User: The target is a sigma 54 modulation protein / S30EA ribosomal protein from Nitrobacteraceae: MQIAPEITFEGSESSDAARSQILSEIERLETHHHRITGCRVKVIAPSHKHRHGVGFQVHIWLTMPPHENIVVNQSGTNDVRHEHAQVAIKDAFAALRRQVDSLAA
The starting antibody Fv is: VH: QVQLVQSGAEVKKPGASVKVSCKASGYTFTDFNINWMRQAPGQGLEWMGWISPKDGETTYADKFQGRVTFTLDTSISTAYMELSRLRSDDTAVYYCARGRSVNIFVGFDKWGQGTLVTVSS VL: DVVMTQSPLSLPVTLGQPASISCRSSQSLDDDFFGSFLHWYLQKPGQSPQLLIYLLSNRQWGVPDRFSGSGSGTDFTLKISRVEAEDVGVYYCMQSRQAPYTFGQGTKLEIK

This is the structural model for those sequences.
């Protein structure tokens, strides 16, 4: 990737483990899709003040010219496994990979 | 190729119900919400709601609450919209469309061809 | 509900000239990650709507670069740098900041 990925955290301390996981997921994606020129990722910790059962949210904005920007928003609702950042990140990148793979086909 | 193909035109009497189908192909059906819109003749577009093929979750615009039901048959990648207690002002072209993202709406990148529903006495 | 107001509602344009369509929302559509939850569609005569611009300024695949979107907050603009015959139709803005998702009234573009 010609531009370093942008990884941000909201509502929690940044996590070296989560950051390493995200970088690894991006590297795996780049192995098969060398046209990727940018990736922005935001990990949003749950807020317990006014919400019940809301887990981590993960936003991804992938740039892969000449086709299009690919956008994923993984909600933390309806999946208790998303109480863990690692699972929310994994699921977001699985969705992203399916979309990227369908464009390459 | 990504396609959404809708069922054919329907003519209904007031008080009846109509069920419009929307068959998806060319992509992973469970990755994208299906949104429903309508357009009365010579008028603009109106959003009716969406259904998630991932978990069956629905959201209905308040205007249609109690009259519209969205359903799915994931085995054939098909979404359905049923509108009951039809009135003459429900005459419109009904569209299905998919969003660009699984959970947050960022535009409808693929639309069905539309289904004309005519409600006349 | 977020009210979307387009102007003009009718836009006759000379072939090859620029065109500009305004869209205004009753609430801010801004987001610090995605930009603005504001999208533009073209409905050509007898066709389904087609996405032109998503999230304020991003062109959908296959849309010519003579189309551009801009704005922020509550004020948004679609520009066509040089109108071609194939651009005839009705243009709609739409917000997806909050449900119910709402469209502008439409702007009918015609070649004069």
Where do they meet?

Reply: The light chain covers target strands bearing R40, K42, H59, W61, N69 and V71, while the heavy chain reaches target N73 and the helix carrying R98 and Q99. Numbering is sequential along each chain, and binder residues are marked heavy or light. All structures and binding changes here are computed, not measured.

User: Heavy V106, in CDR-H3, grazes target V71. Is heavy V106M an upgrade or a downgrade?

Reply: A large predicted downgrade, with no reliable pose. The longer methionine may not fit beside the strand.

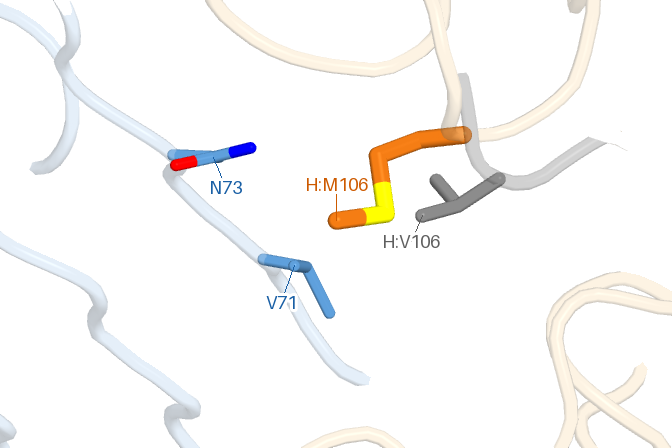
Heavy V106M, with the old side chain gray, the new one orange, and target V71 and N73 blue. Throughout, dashed lines are the polar contacts of just the one model drawn; the text goes by what most predictions agree on, which may be fewer bonds.

User: Heavy E57 brushes target N78, and light N58 rests against target W61 and hydrogen-bonds to N69. Does heavy E57S with light N58M lose affinity?

Reply: Yes, predicted affinity is lost, and the pose is uncertain. Losing the asparagine's hydrogen bond is a plausible cause, but either mutation could be responsible.

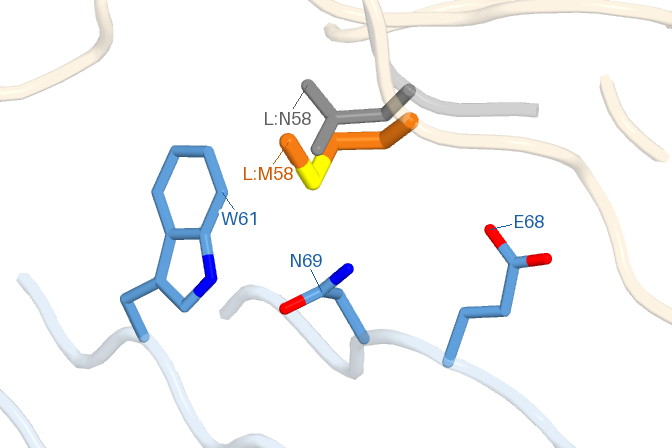
Light N58M beside target W61, E68 and N69.

User: Heavy V102 skims target V72, N73 and Q99; light L56 has no stable contact. Determine whether binding rises after heavy V102I with light L56A.

Reply: Yes, predicted binding rises, making this the best design so far. Heavy I102 lightly touches target N73 and A95, light W61 meets target E68, and heavy N103 loses its hydrogen bond to the target N73 backbone. Isoleucine may better fill the space between strand and helix, though neither mutation is tested alone. Both carry forward.

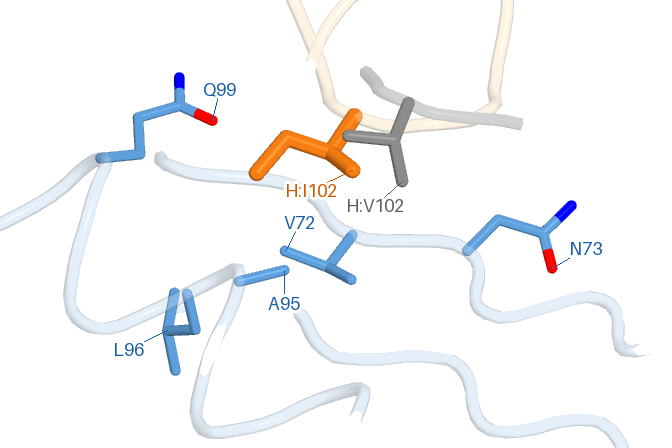
Heavy V102I among target V72, N73, A95 and Q99.

User: Light F33, in CDR-L1, lies against target R40, K42, H59, I60 and W61, with a backbone hydrogen bond to R40. Is light F33D an upgrade or a downgrade?

Reply: A severe downgrade in the prediction, without a trustworthy pose. Despite the positive charges nearby, aspartate probably cannot replace the ring's broad packing.

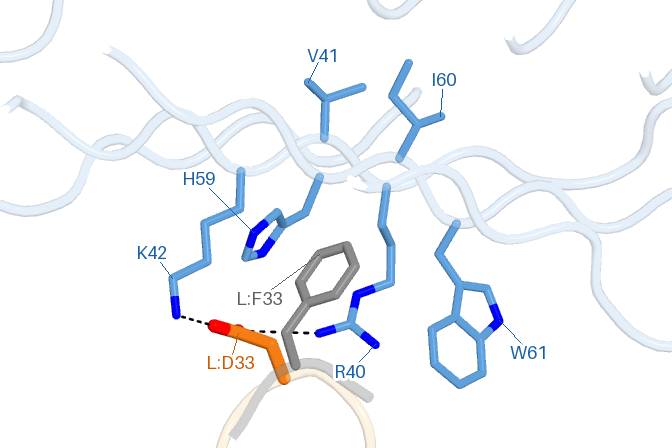
Light F33D with target R40, K42, H59 and W61.

User: Heavy R100 forms a salt bridge with target E68 and hydrogen-bonds to the N69 backbone. Does the heavy R100P mutant lose affinity?

Reply: No, predicted affinity is about the same, and arginine stays. Proline makes no lasting contact and light W61 leaves target E68, but heavy E57 meets target N78 and light F33 meets target V41. Those gains, or a stiffer loop, may compensate.

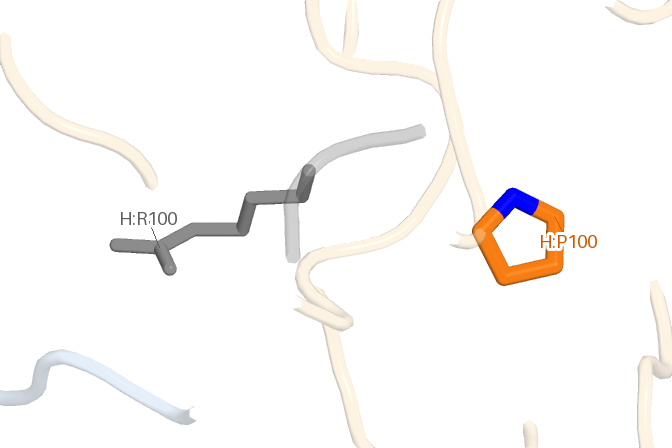
Heavy R100P, with the old binder overlaid on the new pose.

User: Heavy I104 has no consistent target contact in the best design so far. Does binding rise after heavy I104Y?

Reply: No, modelled binding stays flat, so isoleucine remains. Tyrosine also finds no steady partner, although heavy V106 settles against target V71. The extra ring apparently adds little.

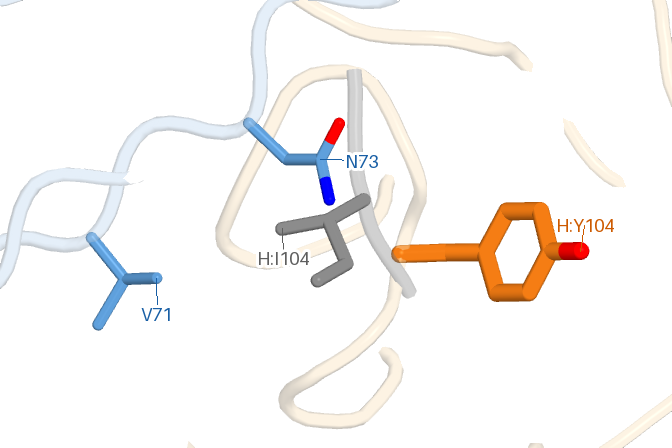
Heavy I104Y near target V71 and N73.

User: Light F33S replaces the ring lying across target R40, K42, H59, I60 and W61. Upgrade or downgrade?

Reply: A steep predicted downgrade, leaving the pose unresolved. Serine is probably too small and polar to cover this patch.

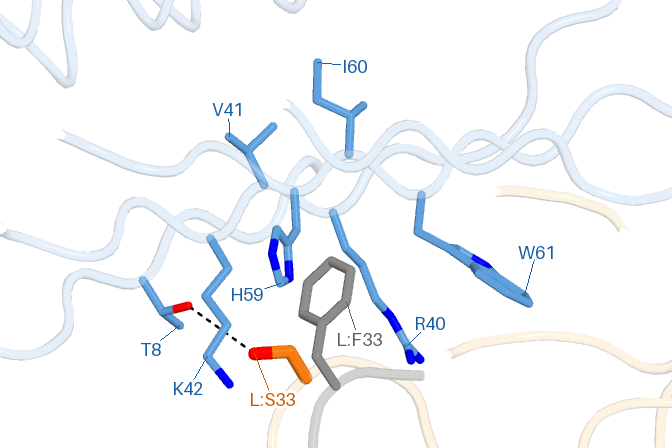
Light F33S with target R40, K42, H59 and W61.

User: Light F34 sits against target H59, W61 and V71. Does light F34L lose affinity?

Reply: Yes, a large loss is predicted, with no dependable pose. Leucine is still hydrophobic, which suggests that the ring's size and flatness matter.

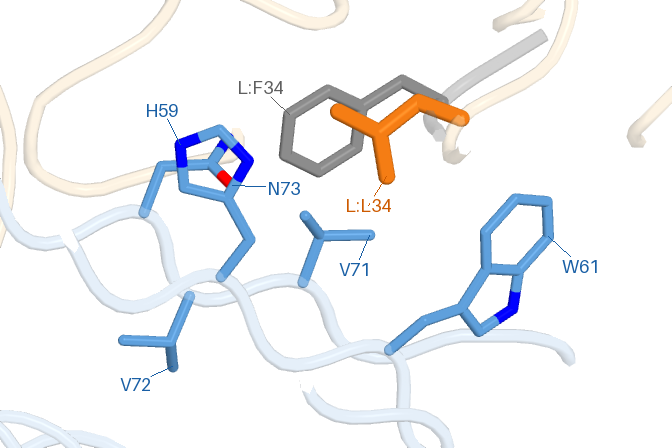
Light F34L beside target H59, W61 and V71.

User: Determine whether binding rises after light F33Q, which swaps the ring on the target's R40 and W61 patch for an amide.

Reply: No, computed binding falls sharply, and the new contacts are uncertain. Glutamine has reach, but likely offers too little nonpolar surface.

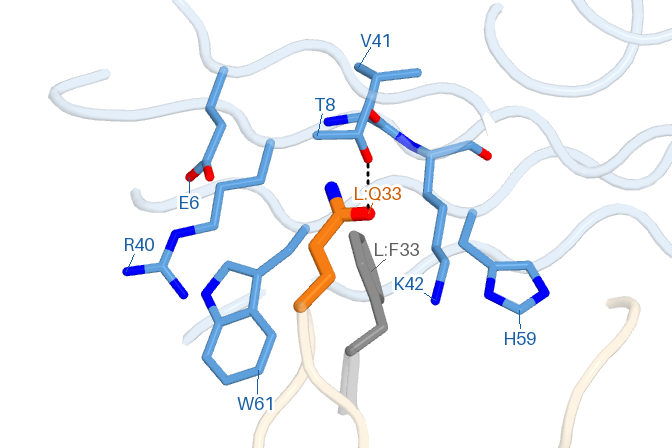
Light F33Q with target R40, K42, H59 and W61.

User: Heavy S101 grazes target V71 and V72, while light F33 covers that same patch. Is heavy S101E with light F33H an upgrade or a downgrade?

Reply: A major predicted downgrade, with no settled pose. Glutamate may crowd the strand, and histidine may be too polar; their effects cannot be separated.

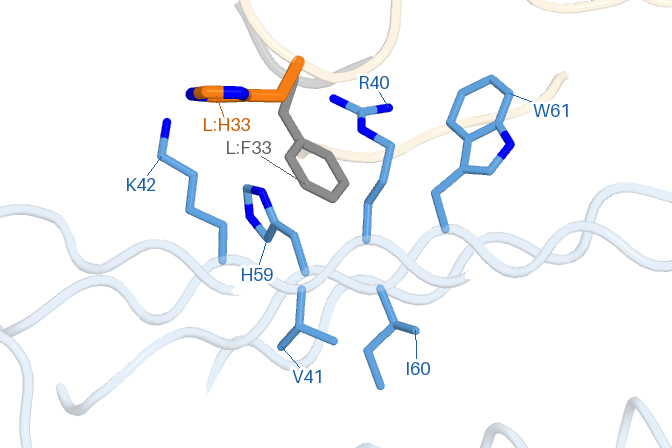
Light F33H overlaid on the earlier pose, with target R40, K42, H59 and W61.

User: Light Y54, in the framework, hydrogen-bonds to the target N69 backbone. Is affinity lost when light Y54A joins light F33N, which removes the ring from target R40 and W61?

Reply: Yes, expected affinity drops greatly, and no clear pose emerges. The other polar replacements of light F33 suggest that losing its ring could suffice, so the alanine's share is unknown.

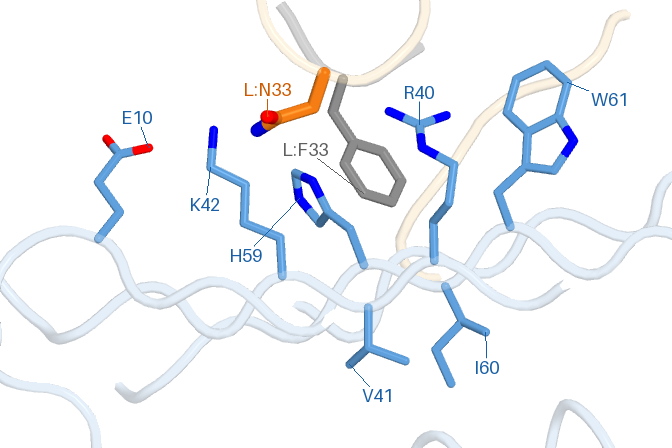
Light F33N overlaid on the earlier pose, with target R40, K42, H59 and W61.

User: Heavy N103 leans on target N73, and light F34 on target H59, W61 and V71. Does binding rise after heavy N103Y with light F34H?

Reply: No, it is predicted to fall a long way, with the pose in doubt. Histidine may suit the hydrophobic contact poorly, though the bulky tyrosine could also interfere.

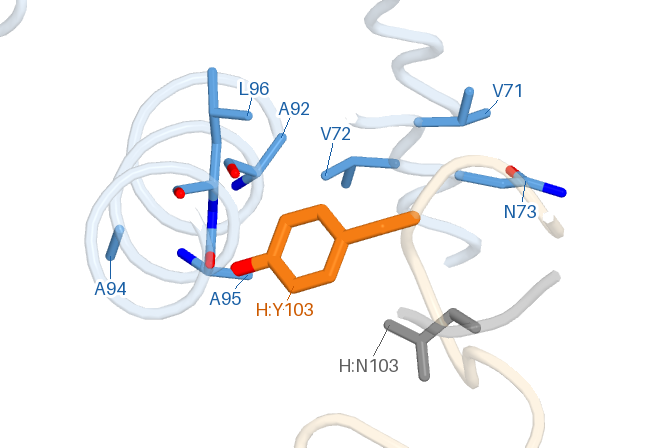
Heavy N103Y overlaid on the earlier pose, near target V72, N73 and A95.

User: Heavy S101G trims a residue in slight contact with target V71 and V72. Upgrade or downgrade?

Reply: A predicted upgrade, and it joins the best design so far. Glycine only brushes target V71, but heavy V106 now presses against that residue, and light F33 adds target V41. Removing the side chain may let the loop seat more closely.

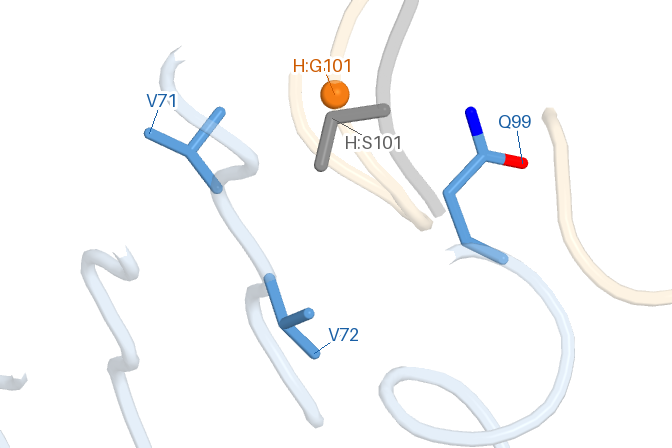
Heavy S101G near target V71, V72 and Q99.

User: Heavy F105, in CDR-H3, makes no persistent target contact. Does heavy F105N lose affinity?

Reply: No, it gains predicted affinity and carries forward. Asparagine has no steady contact either; elsewhere, light W61 gains a hydrogen bond to target H67 and heavy T28 leaves target R98. These contacts do not clearly explain the gain.

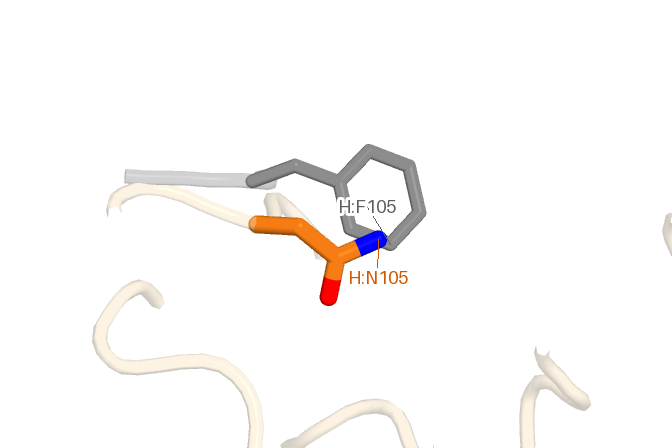
Heavy F105N, with no target residue close enough to draw.

User: Light L55, in CDR-L2, rests on target W61. Determine whether binding rises after light L55Y.

Reply: No, modelled binding falls. Tyrosine keeps that contact and heavy D55 gains a hydrogen bond to target N78, but heavy F32 leaves target Q99 and light W61 loses its bond to target H67. The larger ring may shift the antibody's seating.

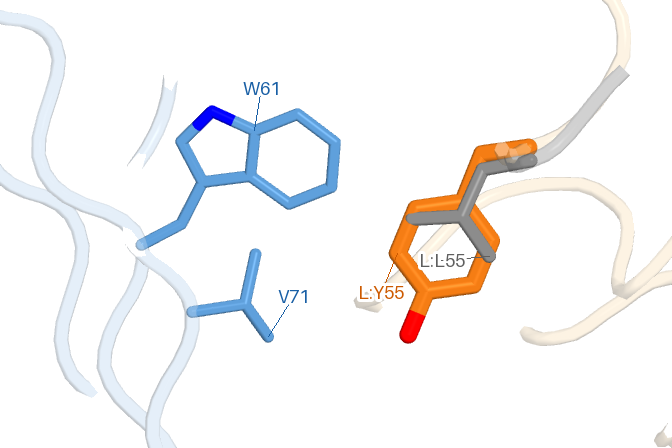
Light L55Y beside target W61 and V71.

User: Heavy D31 forms a salt bridge with target R98, and light F34 contacts target H59, W61 and V71. Is heavy D31W with light F34N an upgrade or a downgrade?

Reply: A large computed downgrade, without a reliable pose. The mutant removes both a charge pair and an aromatic contact, and either loss could matter.

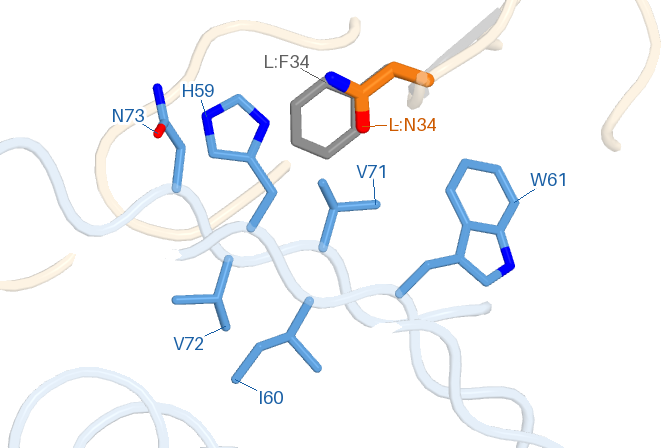
Light F34N with target H59, W61 and V71.

User: Light Y54 hydrogen-bonds to target N69. Does light Y54Q lose affinity?

Reply: Yes, a loss is predicted. Glutamine only skims target E68 and N69, while light W61 trades its bond to target H67 for packing against P66. Tyrosine's rigid ring probably holds its hydroxyl where glutamine cannot substitute.

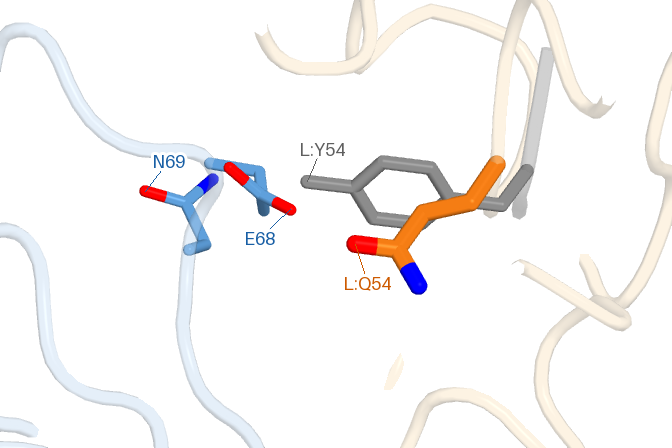
Light Y54Q beside target E68 and N69.

User: Heavy R100 still pairs with target E68 and the N69 backbone. Does binding rise after heavy R100G?

Reply: No, predicted binding falls steeply. Glycine holds no target contact, heavy K54 loses a hydrogen bond to target Q74, and heavy I102 loses backbone pairing with target V71 and packing against V72. Heavy T28 and light F34 gain contacts with target R98 and N73, respectively. Since proline is tolerated here, excess loop flexibility is a likelier cause than lost charge alone.

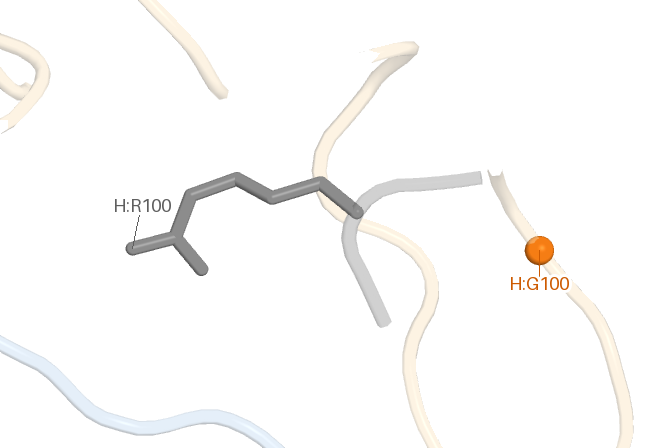
Heavy R100G, with the old binder overlaid on the new pose.

User: Which design ranks highest, and what does this target want?

Reply: The overall best carries heavy S101G, V102I and F105N with light L56A, and is predicted to bind far better than the start: VH: QVQLVQSGAEVKKPGASVKVSCKASGYTFTDFNINWMRQAPGQGLEWMGWISPKDGETTYADKFQGRVTFTLDTSISTAYMELSRLRSDDTAVYYCARGRGININVGFDKWGQGTLVTVSS VL: DVVMTQSPLSLPVTLGQPASISCRSSQSLDDDFFGSFLHWYLQKPGQSPQLLIYLASNRQWGVPDRFSGSGSGTDFTLKISRVEAEDVGVYYCMQSRQAPYTFGQGTKLEIK

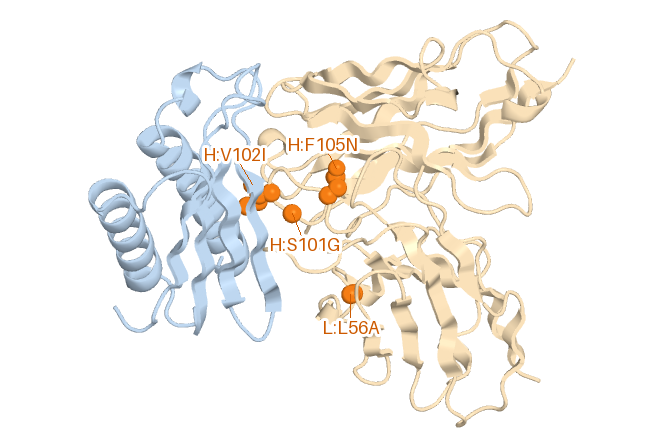
The final complex, with the target pale blue, the binder pale orange and side chains differing from the start as orange spheres.

The predictions favor phenylalanines at light 33 and 34, spread over the target strands around H59 and W61. Beside them, they favor light L55 against target W61, with light Y54 and N58 hydrogen-bonding to target N69.

In CDR-H3, heavy I102 pairs its backbone with target V71 and N73 and packs against V72, A95 and Q99. Around it, the predictions favor arginine or proline at heavy 100, glycine at 101, asparagine at 105 and a compact valine at 106. Heavy D31, F32 and K54 complete the interface at target R98, Q99 and Q74, respectively, though none is tested alone.

The predictions disfavor polar replacements of light F33, even hydrophobic leucine at light 34, glutamine at light 54, glycine at heavy 100, and added bulk at light 55 or heavy 106.